Designing a Minibinder Against the Cyanophage Pam3 Baseplate Plug

The target is the cyanophage baseplate Pam3 plug gp18 domain-containing protein, from Asaia; the sequence shown may be one domain of it.

Target sequence: MTGIIPLTATPYQTLNIVLDGQNIRLDVQQRRTGVYLNVWLNDVQVVAGALALTDTYIVRAAYLGLPGDFAFIDLQGSDDPDYSGFGTRWFLFYSGA

Starting binder, 64 residues: DIDKKKLKKAMQKALKIRAEKGFSGISEDIFEELRKEAPEEAKGIKNEKDFFEFIDEMLKELNQ

Modelled complex:
Amino acid sequence: MTGIIPLTATPYQTLNIVLDGQNIRLDVQQRRTGVYLNVWLNDVQVVAGALALTDTYIVRAAYLGLPGDFAFIDLQGSDDPDYSGFGTRWFLFYSGA
Amino acid sequence: DIDKKKLKKAMQKALKIRAEKGFSGISEDIFEELRKEAPEEAKGIKNEKDFFEFIDEMLKELNQ
Repeated sequence: MTGIIPLTATPYQTLNIVLDGQNIRLDVQQRRTGVYLNVWLNDVQVVAGALALTDTYIVRAAYLGLPGDFAFIDLQGSDDPDYSGFGTRWFLFYSGA
Repeated sequence: DIDKKKLKKAMQKALKIRAEKGFSGISEDIFEELRKEAPEEAKGIKNEKDFFEFIDEMLKELNQ
């Protein structure tokens, strides 16, 4: 599966999604220093507190067992994401197998 | 060398058009905008799968 994961413009959100046949829990948190992701694969946390940088795949580690990776895309420039712009300026992209 | 800024600009315009249309289906407006900004790279984009592969390729180029 490859596509855009819809996010809400809120400081904290948790999504339960099926990606490439796997149960993924994605926690998206706004902190003072940036947006951070936590990822669970089949109820096992495989990513803890990964900082989201613009135009950069966040996990970068197939050895964690994830079927793909996530990246934020800034529609207006090259700035790191902020929760206030989810759904309008920064889009979460997932690229899988 | 590929013009990374040009590729990113094309991707941004295409995603903005898709977001304005509510992320439903494939729109020729998306492909037309890509062709304006990156005509050689956009020649083979015919469907949504090709478009997402274009985004993946651009991300890989920007992270080199």

Every structure and every outcome described here is computed rather than measured, so nothing below should be taken as experimental evidence of binding.

Trial 1 makes three swaps in the starting binder: Q12→K and A19→G on helix 1, and L59→A on helix 3. In the starting model, Q12 hydrogen-bonds to the backbone of the target's D74 and G77 and rests against L75. A19 touches the target's F91, and L59 sits among D55, Y57, A71 and F93. The triple variant comes out behind in the prediction, and the starting binder stays the best design so far. The model gives no reliable placement for the new side chains. A likely factor is the lost nonpolar surface at 19 and 59, though the three swaps cannot be separated.

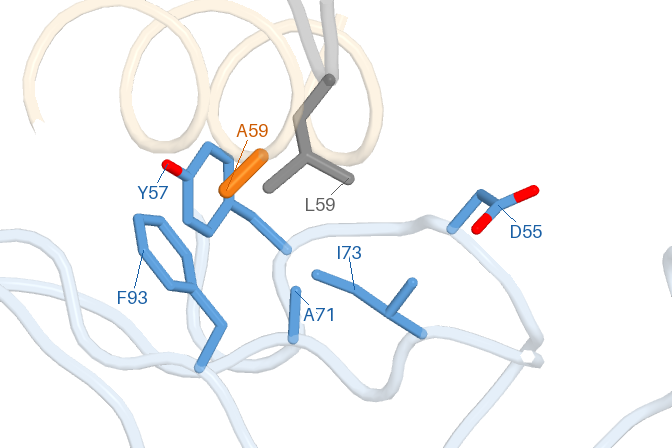
Close-up of L59→A, laid onto the earlier design's pose, with the old side chain in gray, the new one in orange and the target's D55, Y57, A71, I73 and F93 in blue. Here and below, any dashes link polar atoms that lie close in one sampled model; some don't hold up in repeat predictions, and the text doesn't count them.

Trial 2 changes one residue, K16→F, again on helix 1. The lysine makes only slight contact with the target's L75. In the prediction the phenylalanine comes out behind, so K16 is kept. The variant's contacts cannot be read with confidence; perhaps a large nonpolar ring is a poor replacement for a charged side chain that has so little of the target to cover.

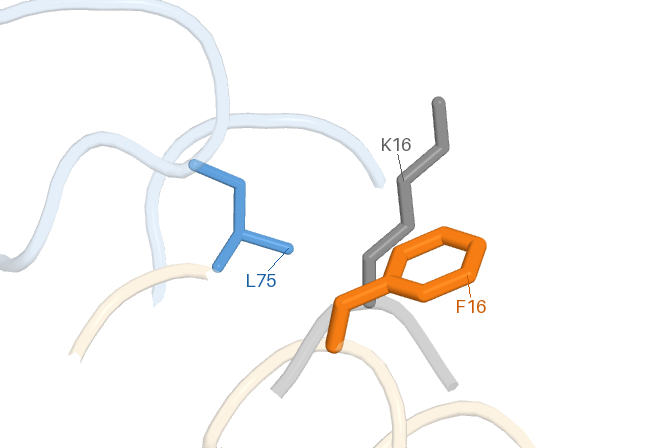
Close-up of K16→F beside the target's L75.

Trial 3 combines Q12→M and A19→M on helix 1 with I55→W on helix 3. Q12 and A19 have the contacts described in trial 1, while I55 lies against the target's F93. This set also comes out behind, and none of it is carried forward. The new contacts are again uncertain. One plausible cost is that methionine cannot replace glutamine's side-chain hydrogen bonds to the target backbone, but the trial does not show which swap matters most.

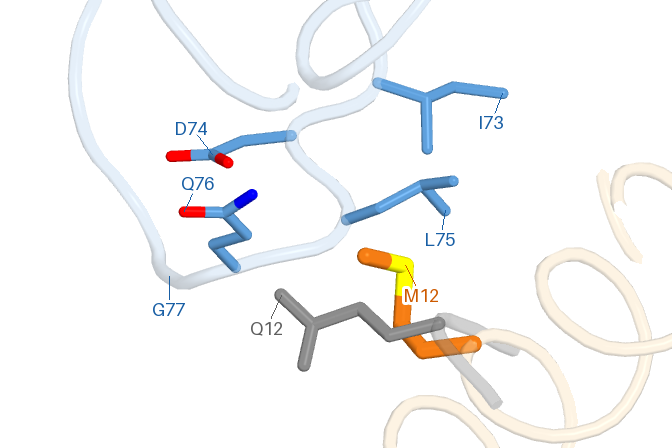
Close-up of Q12→M near the target's I73, D74, L75, Q76 and G77.

Trial 4 is F23→N, in the loop after helix 1. The phenylalanine packs against the target's I4 and F91. The asparagine comes out ahead in the prediction, and N23 becomes part of the best design so far. It merely grazes F91, and L59 loses its contact with A71, while D56 of the binder gains contacts with the target's F93 and S95. Those gains may help, but the contacts as a whole do not clearly explain the result.

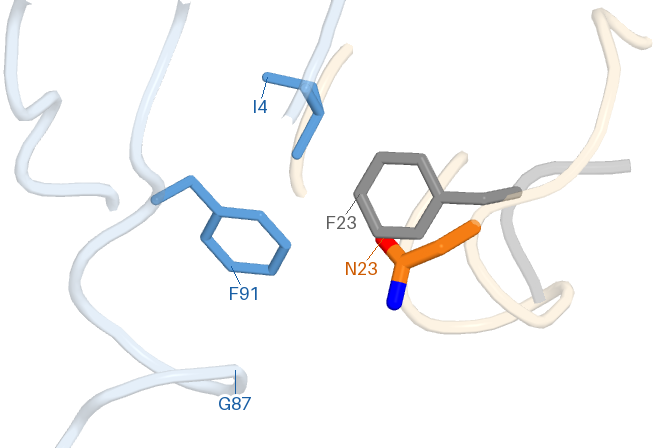
Close-up of F23→N near the target's I4, G87 and F91.

Trial 5 builds on N23 with A19→M on helix 1 and F52→W and L59→M on helix 3. A19 touches the target's F91; F52 covers T2, G3 and F93; L59 now meets D55, Y57, I73 and F93. Together the three swaps come out ahead, and all are kept. M19 reaches I4 as well as F91, W52 lies on T2, G3 and I4, and M59 keeps D55, I73 and F93. Binder N63 adds a hydrogen bond to the backbone of Y57, while D56 loses several contacts. The larger nonpolar side chains at 19 and 52 probably suit this greasy surface, but no single swap can be credited.

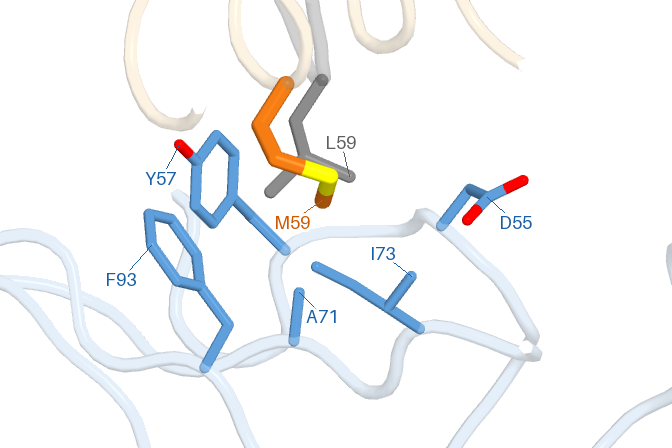
Close-up of L59→M near the target's D55, Y57, A71, I73 and F93.

Trial 6 pairs K16→F on helix 1 with D56→N on helix 3. K16 still has only a slight contact with the target's L75, and D56 hydrogen-bonds to the target's S95. The pair comes out far behind, leaving K16 and D56 in place. No dependable contacts are available for the variant. The phenylalanine was unfavorable alone in trial 2, so it may contribute here, while the share due to losing the aspartate's charge remains unknown.

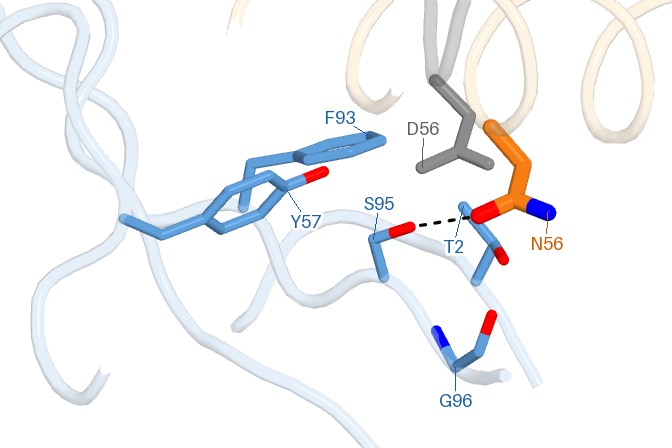
Close-up of D56→N near the target's T2, Y57, F93, S95 and G96.

Trial 7 swaps M11→I on helix 1 and N63→I near the end of helix 3. M11 packs on the target's I73; N63 hydrogen-bonds to the backbone of D55 and Y57 and rests on Y57. The prediction places this variant behind, and neither swap is retained. I11 still meets I73, and I63 touches D55, T56 and Y57, but isoleucine's side chain cannot form the asparagine's hydrogen bonds. That loss is a reasonable suspect, not an isolated cause.

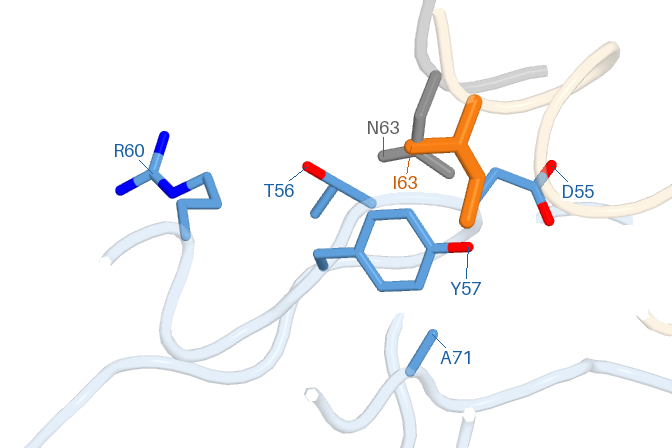
Close-up of N63→I near the target's D55, T56, Y57, R60 and A71.

Trial 8 makes two swaps, L7→A on helix 1 and N23→F in the loop. In the best design so far, neither L7 nor N23 has a steady contact with the target. The pair comes out ahead, so A7 and F23 are both carried forward. A7 still touches nothing on the target, whereas F23 packs on I4 and P6, a natural match between nonpolar side chains. Phenylalanine was exchanged away at this position in trial 4, so its value may depend on the surrounding residues, and L7→A may also contribute.

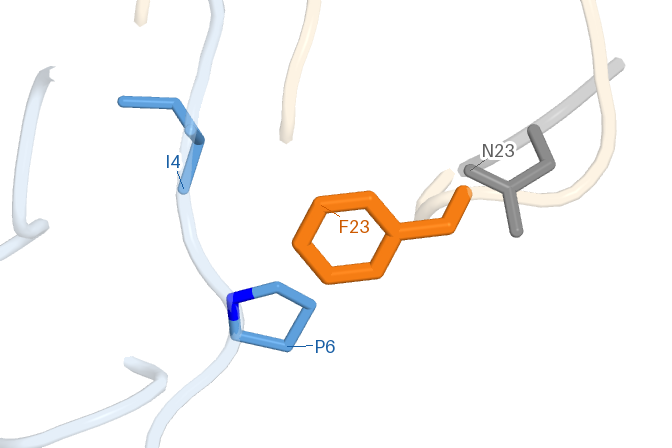
Close-up of N23→F near the target's I4 and P6.

Trial 9 tests L15→V on helix 1. The leucine packs on the target's I73 and L75. Valine comes out behind, and L15 stays. The smaller side chain keeps L75 but loses I73, and F23 gives up its contacts with I4 and P6. Reduced nonpolar coverage is the likely reason.

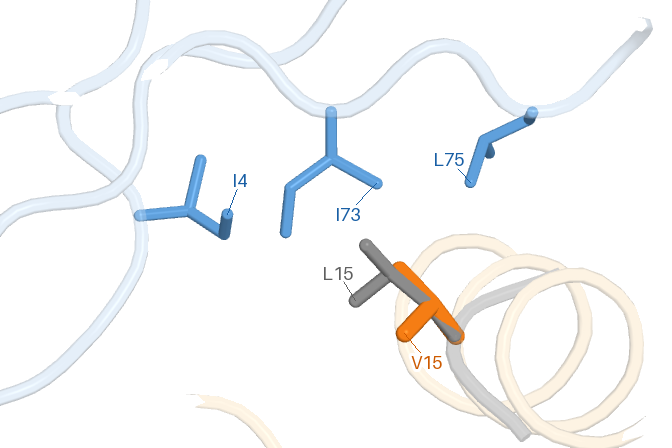
Close-up of L15→V near the target's I4, I73 and L75.

Trial 10 returns to helix 3 with N63→Q, which lengthens the side chain while keeping its amide. N63 hydrogen-bonds to the backbone of the target's D55 and Y57 and packs on Y57. In the prediction this single swap falls far behind, and N63 remains. Q63 holds the bond to D55's backbone but not the one to Y57's, and F23 again loses I4 and P6. The extra length probably fits this polar spot less well.

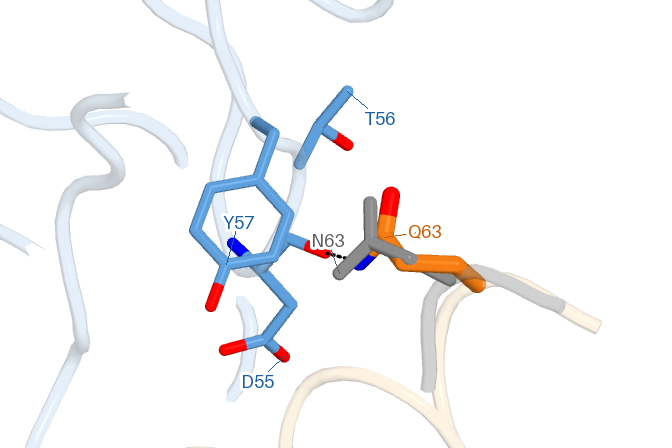
Close-up of N63→Q near the target's D55, T56 and Y57.

Trial 11 joins Q12→M on helix 1 to L62→R on helix 3. Q12 hydrogen-bonds to the backbone of D74 and G77 and touches L75; L62 packs on the target's D55. The double variant comes out far behind and is set aside. Its contacts are too uncertain to interpret in detail. Losing glutamine's hydrogen bonds is a possible cause, as in trial 3, but the arginine's effect cannot be separated from it.

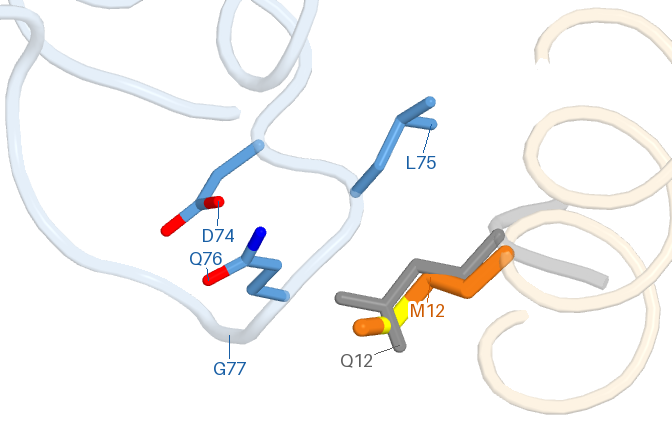
Close-up of Q12→M near the target's D74, L75, Q76 and G77.

Trial 12 changes M19→K on helix 1, where methionine packs on the target's I4 and F91. Lysine comes out far behind, and M19 is kept. The modelled binder shifts, K19 has no steady contact with the target, and F23 loses P6. A charged side chain is probably a poor partner for this nonpolar patch.

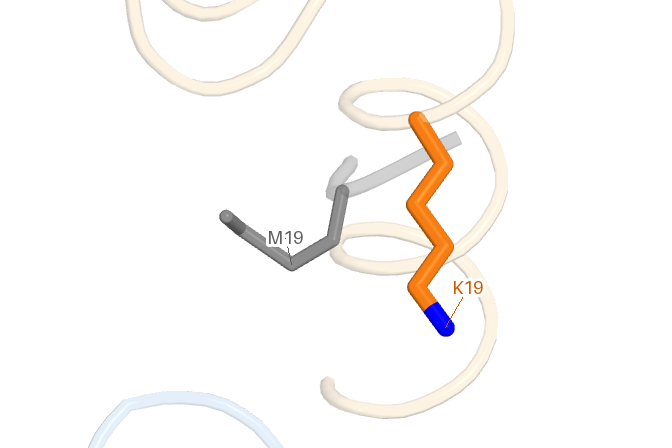
Close-up of M19→K, with the old binder laid onto the new pose and no target residue close enough to be drawn.

Trial 13 tries L15→F, a larger nonpolar residue where leucine meets the target's I73 and L75. It comes out behind, so L15 stays again. F15 actually touches more of the target, reaching I4, I73, L75 and F91, and K16 gains a hydrogen bond to L75's backbone. F23 loses P6, but the contacts do not really explain why the ring is disfavored.

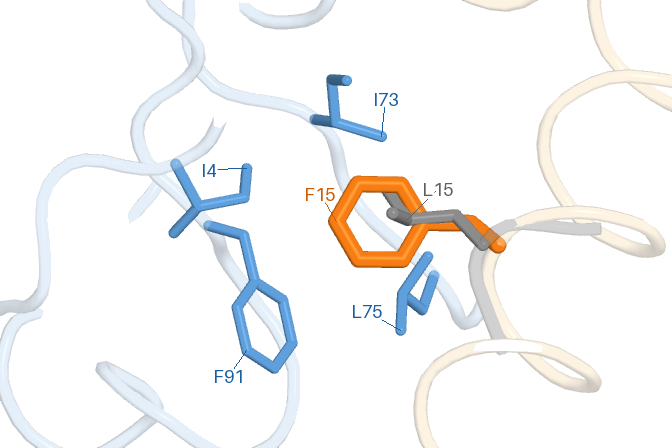
Close-up of L15→F near the target's I4, I73, L75 and F91.

Trial 14 is F31→L on helix 2, a position with no steady contact with the target. Leucine comes out ahead, and L31 joins the best design so far. It does not touch the target either; the one gain listed at the interface is K8 of the binder packing on S78. The contacts therefore leave the improvement largely unexplained.

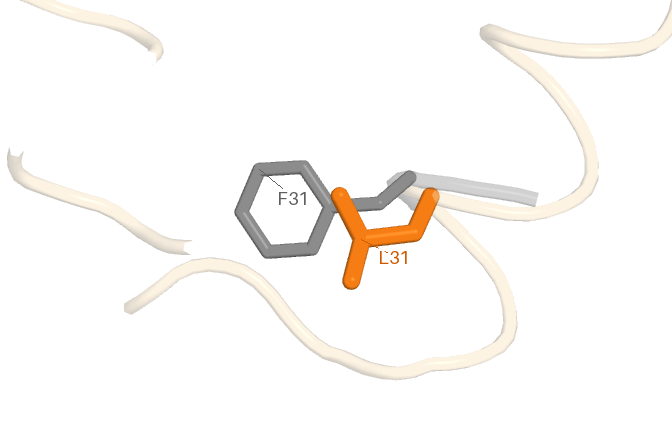
Close-up of F31→L, where no target residue is close enough to be drawn.

Trial 15 places two nonpolar residues on helix 1, M11→W and K16→I. M11 packs on the target's I73, while K16 now hydrogen-bonds to the backbone of L75 and packs on that residue. The pair comes out far behind, and both original residues remain. The variant's contacts are not reliably resolved. Isoleucine cannot supply lysine's charge or hydrogen bond, which may matter, but the tryptophan could be equally responsible.

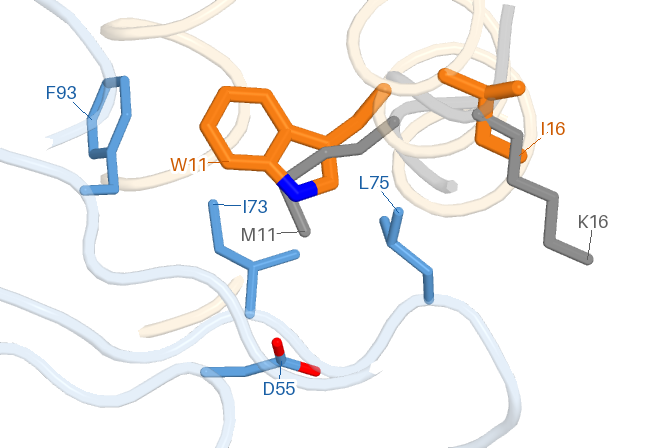
Close-up of M11→W and K16→I near the target's D55, I73, L75 and F93.

Trial 16 isolates K16→R, exchanging one positively charged residue for another at the same contact with L75. The two designs come out level in the prediction, and K16 is retained. R16 only brushes L75 and lacks the hydrogen bond, so that bond may count for little here; the shared positive charge is one feature that could explain the tie.

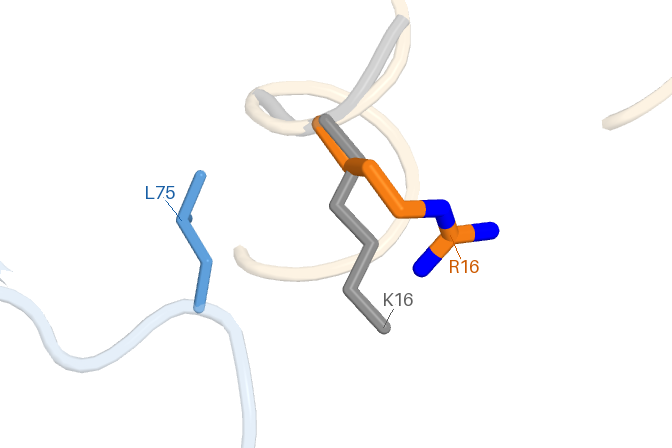
Close-up of K16→R beside the target's L75.

Trial 17 swaps K8→N on helix 1. The lysine forms a salt bridge with the target's D55, hydrogen-bonds to the backbone of G77 and packs on S78. Asparagine comes out far behind, and K8 stays. N8 hydrogen-bonds to S78 but has no charge to pair with D55, the likeliest reason for the drop. F23 also loses F91.

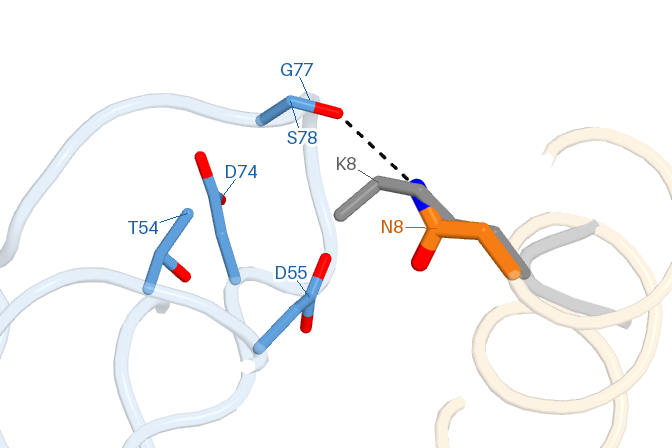
Close-up of K8→N near the target's T54, D55, D74, G77 and S78.

Trial 18 combines K8→H on helix 1 with W52→Y on helix 3. K8 has the contacts just described, and W52 packs on the target's T2, G3, I4 and F93. The pair comes out far behind, and neither swap is adopted. H8 hydrogen-bonds to D55 and packs on it, but the salt bridge is gone. Y52 keeps all four of tryptophan's contacts, while F23 loses P6 and F91 and M59 loses F93. Losing the lysine is a plausible main cause, given trial 17, but the tyrosine's part is not isolated.

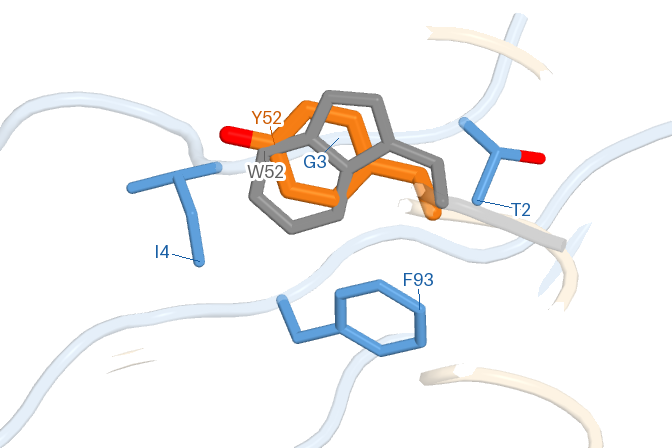
Close-up of W52→Y near the target's T2, G3, I4 and F93.

The best design overall is therefore the one reached in trial 14. It differs from the starting binder by L7→A, A19→M, F31→L, F52→W and L59→M, with F23 restored, and it comes out far ahead of the start in the prediction.

Final binder: DIDKKKAKKAMQKALKIRMEKGFSGISEDILEELRKEAPEEAKGIKNEKDFWEFIDEMMKELNQ

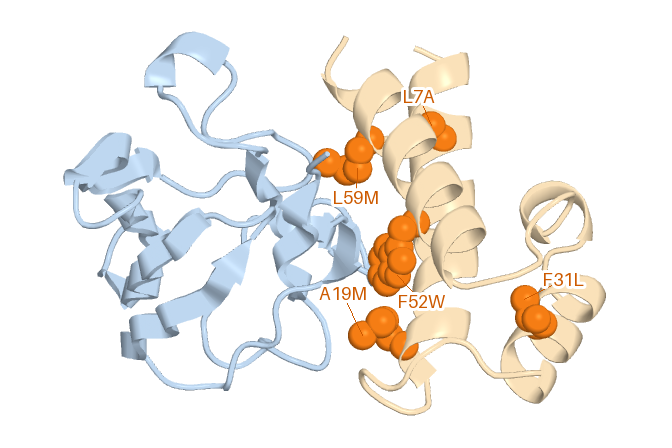
The whole final complex, with the target in pale blue, the binder in pale orange and the side chains that differ from the start as orange spheres.

For this target, the predictions favor a nonpolar center with polar contacts around it. At the center, binder residues M11, L15, M19, F23, W52, I55 and M59 cover the target's I4, I73, F91 and F93, with L75 and P6 nearby. Position 15 favors leucine over both smaller valine and larger phenylalanine, so more contact is not always better. Position 19 favors methionine over charged lysine. Tryptophan at 52 and methionine at 59 belong to a successful set, but their separate effects are unproven. Phenylalanine at 23 is favored only in some surroundings.

Around that center, position 8 calls for lysine, whose positive charge can pair with the target's D55. Position 63 favors asparagine, which hydrogen-bonds to the backbone of D55 and Y57; lengthening it to glutamine is costly. Glutamine at 12 bonds to the backbone of D74 and G77, and every variant without it comes out behind, though always alongside other swaps. Position 16 accepts lysine or arginine, but not phenylalanine. D56, near S95, and L62, against D55, are best kept, on weaker evidence because their replacements were tested only in combination.

The predictions advise against placing charge in the nonpolar center, giving up the lysine at 8, or judging a swap by its number of contacts alone. Positions away from the target deserve attention too: F31→L helps in the prediction without touching it.